The binder covered a mostly helical face of its target, a DUF7674 domain-containing protein from an Alphaproteobacteria bacterium. That surface ran from an aromatic patch and a short loop, across a polar middle rich in serine, asparagine and glutamine, to a second aromatic patch near the C-terminus. Every structure and outcome described here was predicted by a model, and none was measured.

The target sequence: MIDREYFISTILSEFPEFLEFWQEHLRYWDGEVRTVGIDVSAFSSFVISEISNMSKEKRQCVFALVEKSLNYGTEDIKAAVATQFLENLLNAESAKKIKAEDFIDFLQPESRKYCEAWDNFTGIKNN

The starting design, a 91-residue minibinder: MFTEEEKKKLWKIYEKIKERFEKDVEKGEIDFETFSYVKDLVRILLKHKGSSSIEELVKEARKNLYIDPIEKIIEKLDKILELIKKELENL

This was the first reference, the best design so far, on which each new one was built and against which it was judged. Substitutions always refer to the binder, and the partners they contact belong to the target.

The first design made two substitutions in helix 2, Glu33 to Leu and Arg43 to Phe. Glu33 had hydrogen-bonded to target Ser45, while Arg43 only grazed the surface around Thr83. With both introduced, predicted binding improved, and this became the reference. Leu33 lay against Ser41 and Ser45, and Phe43 against Thr83. Nonpolar side chains probably cost less to bury there than charged ones, though either could have supplied the gain.

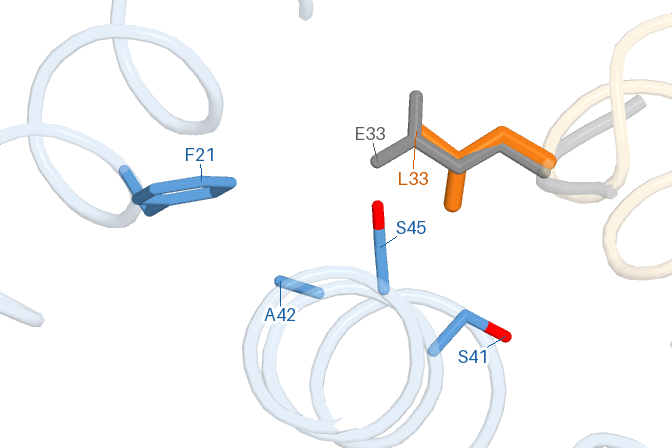
Glu33 to Leu near target Ser41 and Ser45, with the old side chain gray, the new one orange and target residues blue. Dashes in these pictures mark polar contacts in a single prediction; only those that persist from model to model count as bonds in the text.

Next came Phe32 to Ile, where the ring had rested against target Asn91, Ala92 and Lys97. The substitution tightened modelled binding and was carried forward. Ile32 kept Asn91 and Ala92 and exchanged Lys97 for Asn88, suggesting that a compact, branched side chain sat better against this helix.

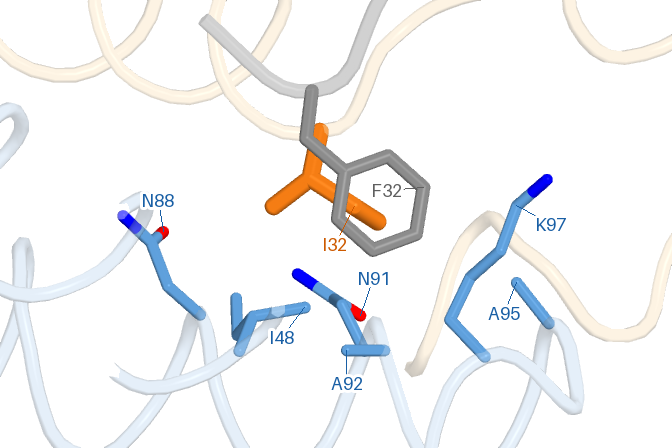
Phe32 to Ile among target Asn88, Asn91, Ala92 and Lys97.

Lys12 to Glu reversed a charge in helix 1, at a residue with no consistent target contact. The predicted effect was about neutral, and the reference stayed. Glu12 came near the like charge of target Glu32, but an exposed position could presumably tolerate that.

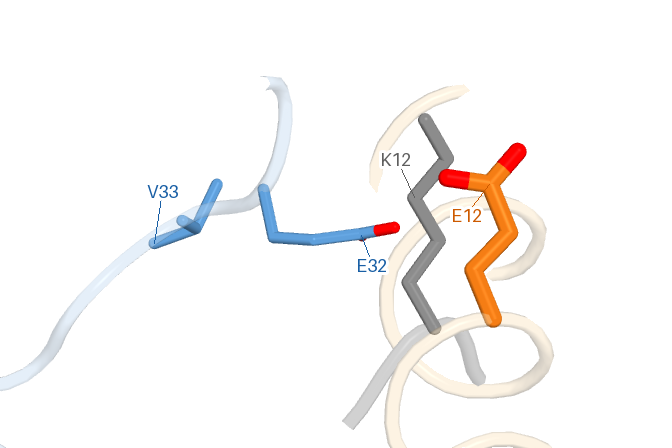
Lys12 to Glu near target Glu32 and Val33.

Leu33 to Tyr was paired with Arg62 to Leu. Leu33 had touched target Ser41, and Arg62, in helix 3, had formed a salt bridge with Glu87 and hydrogen bonds with Tyr114 and Trp118. What followed was a severe impairment of predicted binding. The complex could not be modelled with confidence, so the new contacts were unknown. Crowding by tyrosine and loss of the arginine's polar bonds were both plausible causes.

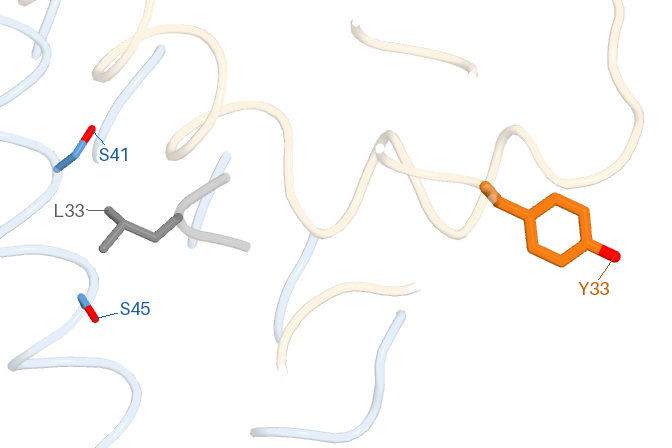
Leu33 to Tyr near target Ser41 and Ser45, with the variant overlaid on the earlier design's pose.

Another design combined Lys9 to Phe with Lys39 to Arg. Lys9, in helix 1, had touched target Val33, while Lys39, in helix 2, had a salt bridge to Glu87 and a hydrogen bond to the Thr83 backbone. The computed consequence was a gain, and this became the reference. Phe9 covered both Val33 and Thr35. Arg39 kept the lysine's bonds, lay along Glu87 and hydrogen-bonded to Asn88. Either the broader nonpolar surface or the guanidinium's extra donors could have helped.

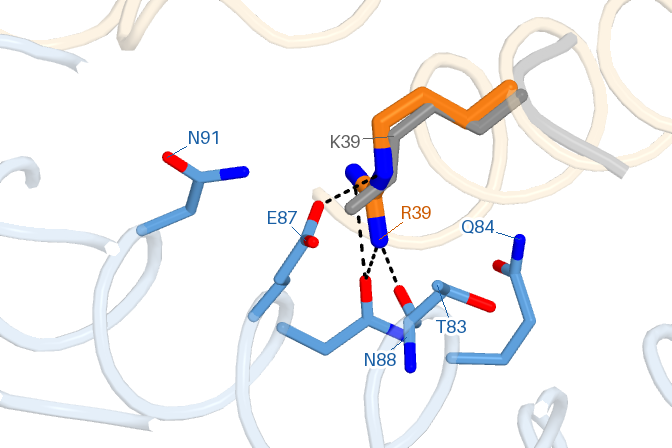
Lys39 to Arg among target Thr83, Glu87 and Asn88.

Arg20 to Lys altered a helix 1 residue that only brushed target Tyr28. The prediction indicated little change in affinity, and the substitution was not kept. Lys20 made the same glancing contact, as might be expected of a conservative exchange at the rim.

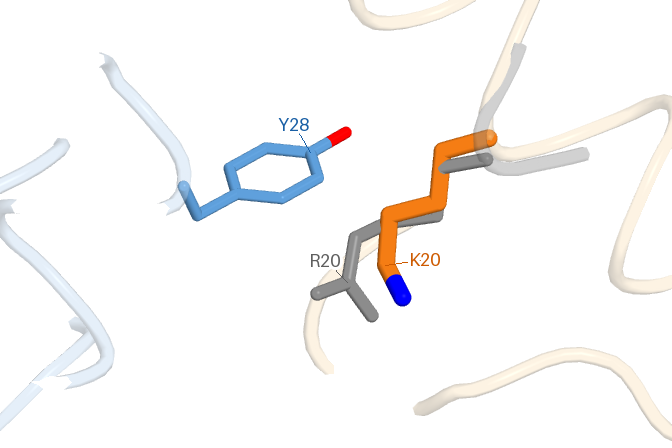
Arg20 to Lys beside target Tyr28.

Arg20 to Lys was then combined with Arg39 to Lys, changing both the residue near target Tyr28 and the one bonded to Thr83, Glu87 and Asn88. When these entered the reference, predicted binding declined. Lys39 preserved the polar bonds but no longer lay along Glu87. Since the change at 20 had been neutral alone, suspicion fell on position 39 or on the combination.

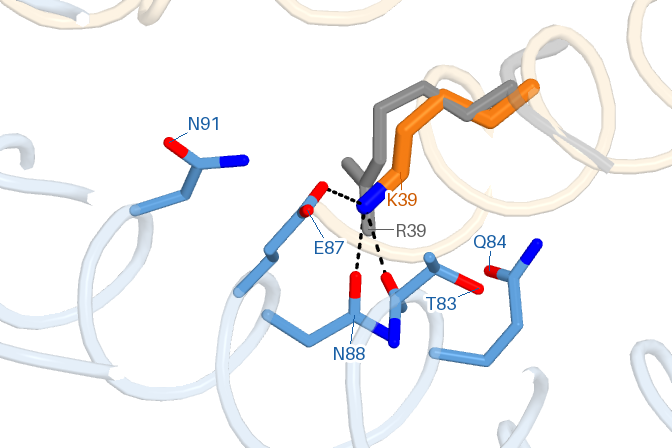
Arg39 to Lys among target Thr83, Glu87 and Asn88.

Arg39 to Lys appeared again, at the same polar cluster, with Ile54 to Leu, a helix 3 position away from the interface. This pair roughly preserved modelled binding and did not replace the reference. Lys39 again held the polar bonds, and Leu54 made no lasting contact. Any advantage of arginine over lysine therefore seemed modest or dependent on context.

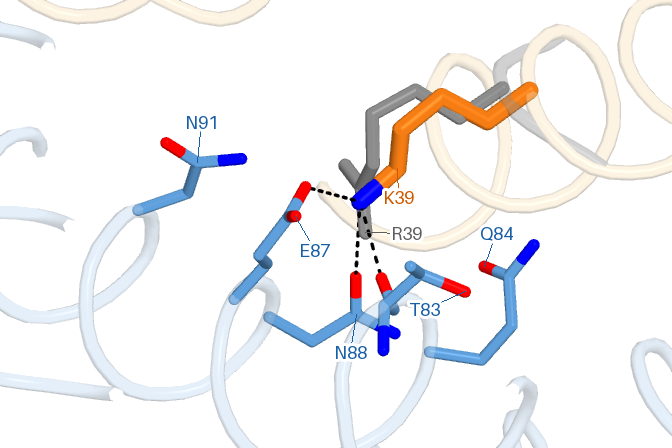
Arg39 to Lys, from the design also carrying Leu54, near target Thr83, Glu87 and Asn88.

Ile67 to Phe came with Ile70 to Glu. Ile67, in the loop after helix 3, had touched target Ile124, whereas Ile70, in helix 4, had no regular partner on the target. The predicted effect was strongly unfavorable. Neither new residue engaged the target. The lost Ile124 contact may have mattered, as may the new charge in helix 4.

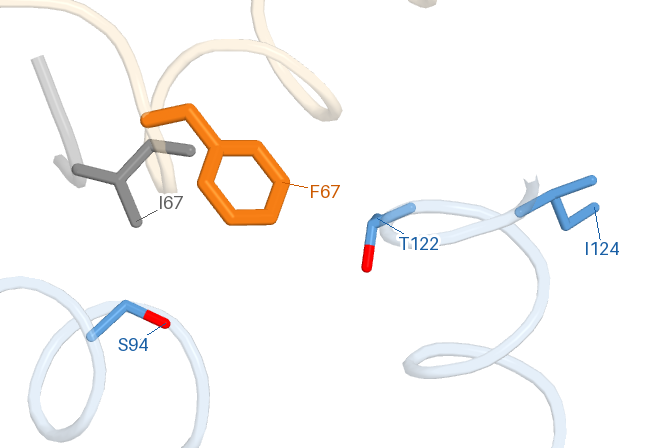
Ile67 to Phe near target Ser94, Thr122 and Ile124.

The next design carried Ile32 to Trp and Tyr37 to Phe. Ile32 had sat against target Asn88, Asn91 and Ala92, while Tyr37 touched Trp29 and Ile38 and hydrogen-bonded to Trp29. A large impairment followed in the prediction. Trp32 shifted toward Ser44, Ser45 and Ile48, leaving Asn91 and Ala92. Phe37 stayed in place and reached His25 and Ser41, but could not make the hydrogen bond. Excess bulk, the missing hydroxyl or both could have been responsible.

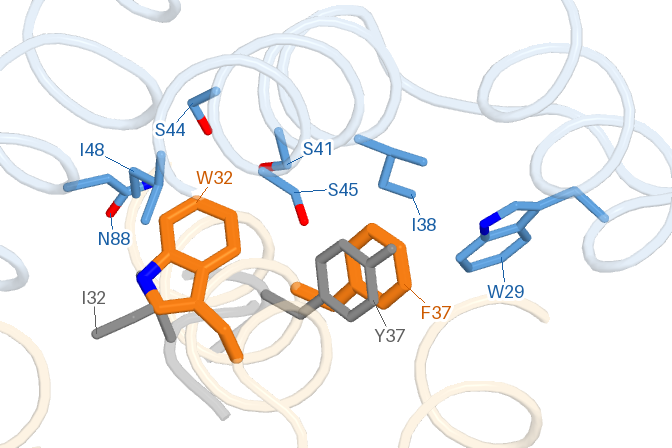
Ile32 to Trp and Tyr37 to Phe near target Trp29, Ile38, Ser45, Ile48 and Asn88.

Phe9 to Lys and Leu33 to Glu restored two starting residues, replacing side chains that touched target Val33 and Thr35, and Ser41, respectively. The computed consequence for complex formation was a loss. Lys9 reached only Val33, and Glu33 regained its hydrogen bond to Ser45. That bond apparently did not make up for the nonpolar contact surrendered across the two sites.

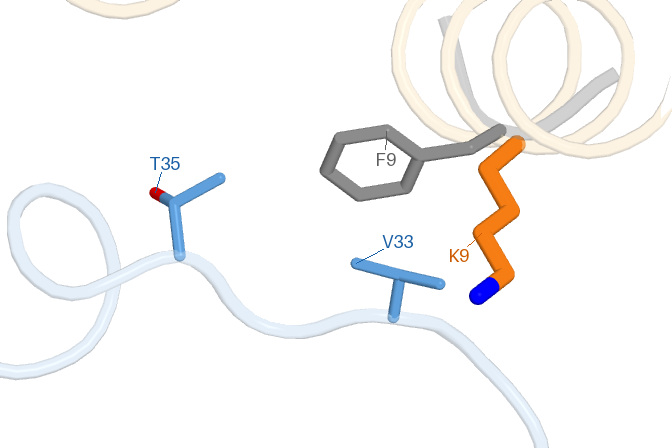
Phe9 to Lys beside target Val33 and Thr35.

Glu29 to Leu accompanied Leu33 to Asn. Binder Glu29, in the loop before helix 2, had formed a salt bridge with target Lys97, and Leu33 had touched Ser41. The prediction pointed to a steep fall in affinity. Leu29 found no partner, and Asn33 hydrogen-bonded to Ser45. The broken salt bridge and a polar residue at 33 were both candidate causes.

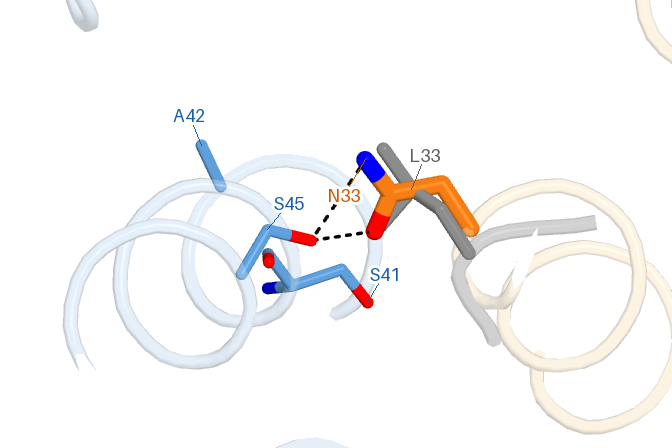
Leu33 to Asn near target Ser41, Ala42 and Ser45.

Arg39 to Leu and Phe43 to Trp changed the residue bonded to target Thr83, Glu87 and Asn88 and the ring resting on Thr83. With these in place, predicted binding dropped sharply. Leu39 only skimmed Gln84 and Glu87, and Trp43 scarcely reached Ala79. Unlike lysine, leucine could supply neither charge nor hydrogen bonds, a likely cost, although the tryptophan may have shared the blame.

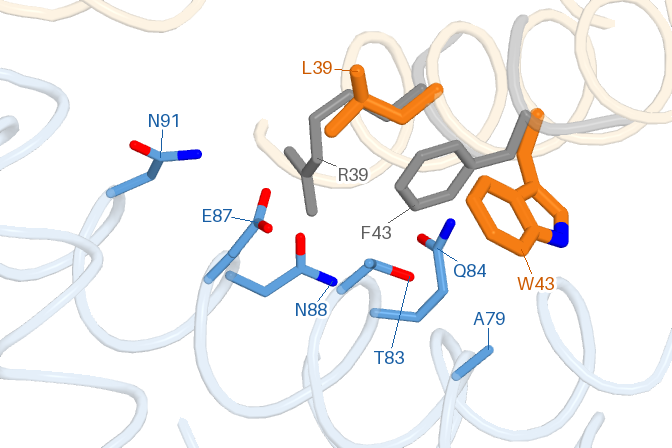
Arg39 to Leu and Phe43 to Trp near target Ala79, Thr83, Gln84 and Glu87.

Tyr37 to Leu was tested alone, at the helix 2 residue that met target Trp29 and Ile38. It loosened modelled binding. Leu37 touched both partners but lacked the hydrogen bond to Trp29, and binder Asp40 lost contact with target Gly37. Nonpolar contact alone seemed insufficient here.

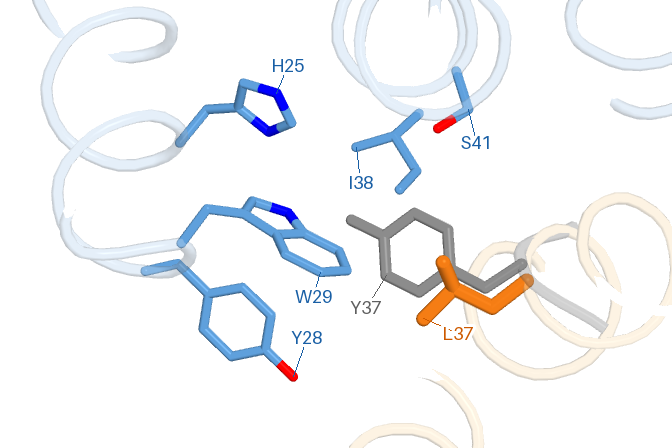
Tyr37 to Leu near target Trp29, Ile38 and Ser41.

Tyr66 to Leu replaced a loop residue that lay across target Asn91, Ser94 and Ala95. The predicted effect was unfavorable. Leu66 made only faint contact with Asn91 and Ala95, and binder Ile32 lost Asn88 and Asn91. The broad ring may have helped to seat this whole edge of the interface.

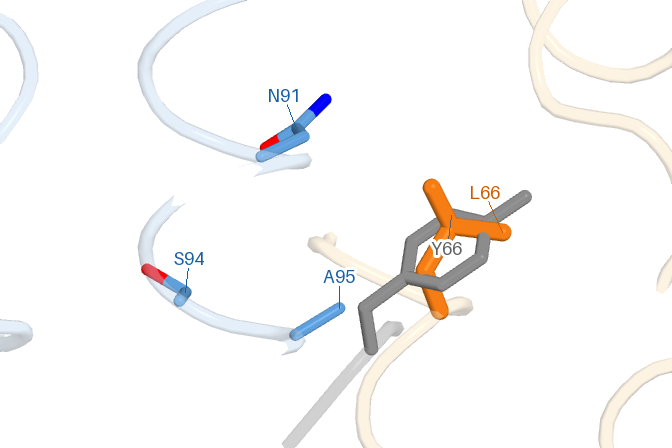
Tyr66 to Leu beside target Asn91, Ser94 and Ala95.

Ile32 to Leu was then paired with Tyr37 to Phe, changing the contacts with target Asn88, Asn91 and Ala92 and with Trp29 and Ile38. What followed was a major impairment of computed binding. Leu32 left both asparagines, touching Ala92 and Lys97, and Phe37 again lacked the bond to Trp29. Every replacement of Tyr37 had lost that bond and fared worse, which suggested that the hydroxyl mattered, but phenylalanine was never tested alone.

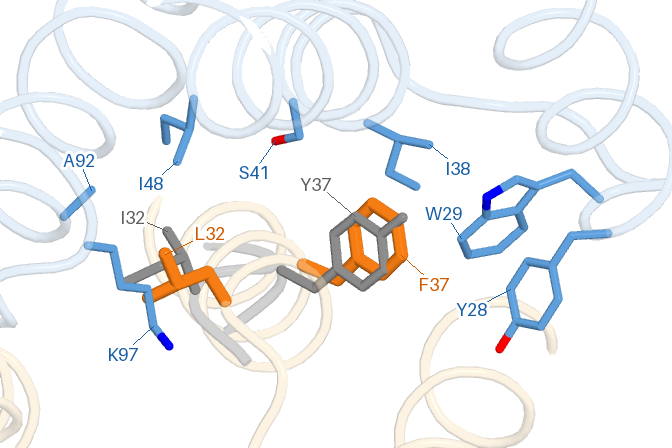
Ile32 to Leu and Tyr37 to Phe near target Trp29, Ile38, Ala92 and Lys97.

Arg20 to Phe and Arg62 to Trp put aromatics in place of two arginines. Arg20 had grazed target Tyr28, while Arg62 bonded to Glu87 and Tyr114 and touched Phe121. The predicted consequence was a large loss. Phe20 met Tyr28 and Trp29, but binder Lys16 lost its hold on Tyr28. Trp62 touched Trp118 and gave up the arginine's polar bonds. The new ring contacts apparently could not replace what disappeared.

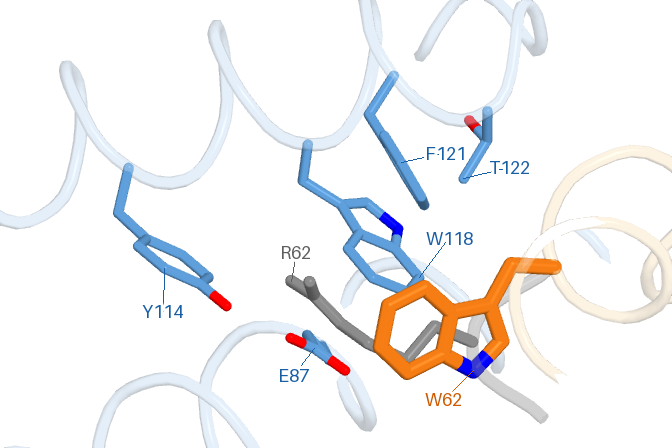
Arg62 to Trp near target Glu87, Tyr114, Trp118 and Phe121.

Tyr66 to Ile returned to the residue covering target Asn91, Ser94 and Ala95. The model indicated much weaker affinity. Ile66 touched the same partners, so its contacts did not explain the size of the drop. As with leucine, losing the flat ring may have mattered, and branching close to the backbone might also have strained the loop.

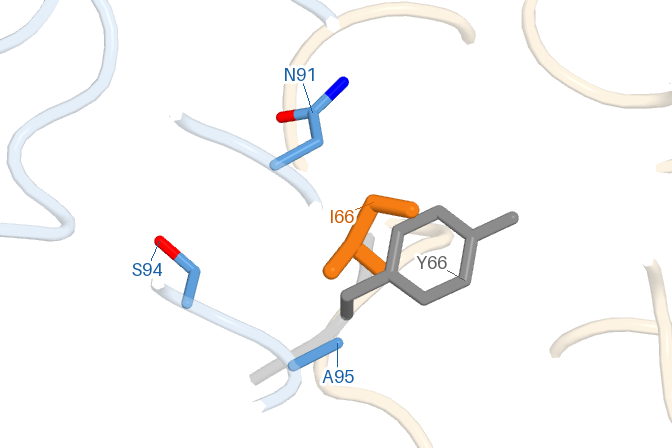
Tyr66 to Ile beside target Asn91, Ser94 and Ala95.

Ile70 to Glu was tested by itself, at the helix 4 position that had no stable target contact. When it was introduced, predicted binding fell steeply. Glu70 did not engage the target either, but binder Ile32, Asn64 and Tyr66 each lost contact with a partner. The charge probably disturbed the binder's own packing near the loop. This substitution could by itself account for the earlier result with Phe67, leaving that residue's effect unknown.

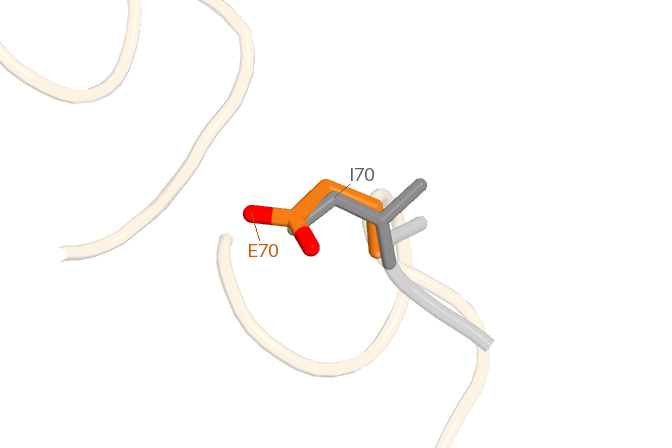
Ile70 to Glu, with no target residue close enough to be drawn.

The best design overall was the fifth, carrying Lys9 to Phe, Phe32 to Ile, Glu33 to Leu, Lys39 to Arg and Arg43 to Phe. It was predicted to bind far better than the start, with a confidently modelled interface.

Its sequence: MFTEEEKKFLWKIYEKIKERFEKDVEKGEIDILTFSYVRDLVFILLKHKGSSSIEELVKEARKNLYIDPIEKIIEKLDKILELIKKELENL

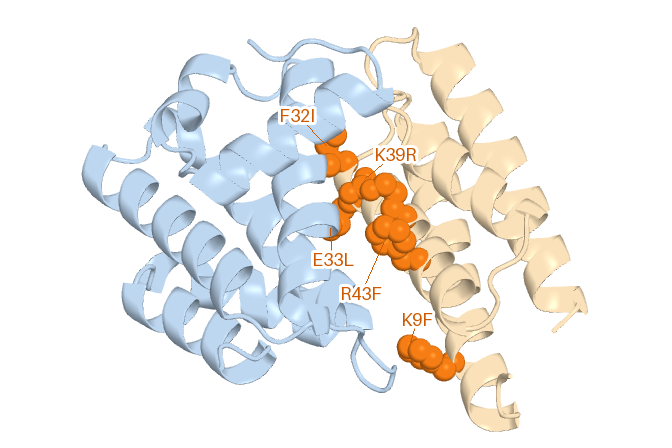
The final complex, with the target pale blue, the binder pale orange and side chains that differ from the start as orange spheres.

The predictions favored a binder whose second helix carried a polar center flanked by nonpolar contacts. At the center, target Glu87 was best met by positive charges, from Arg39 (lysine was sometimes tolerated) and Arg62, with Ser36 hydrogen-bonding to Gln84 and Asn88. On the flanks, single substitutions supported isoleucine over phenylalanine at 32, tyrosine at 37 against target Trp29, and tyrosine at 66 across Asn91, Ser94 and Ala95. Evidence from paired substitutions favored Phe9 over target Val33 and Thr35, Leu33 against Ser41, Phe43 against Thr83, and Glu29 opposite Lys97. Binder positions 12 and 20 tolerated the charged alternatives tried.

The models argued against aliphatic residues at 37 or 66 and against glutamate in place of Ile70, even though that residue did not touch the target. Less certainly, they disfavored hydrophobic replacements for the arginines around Glu87, polar residues at 33, and larger rings at 32, 33 or 43.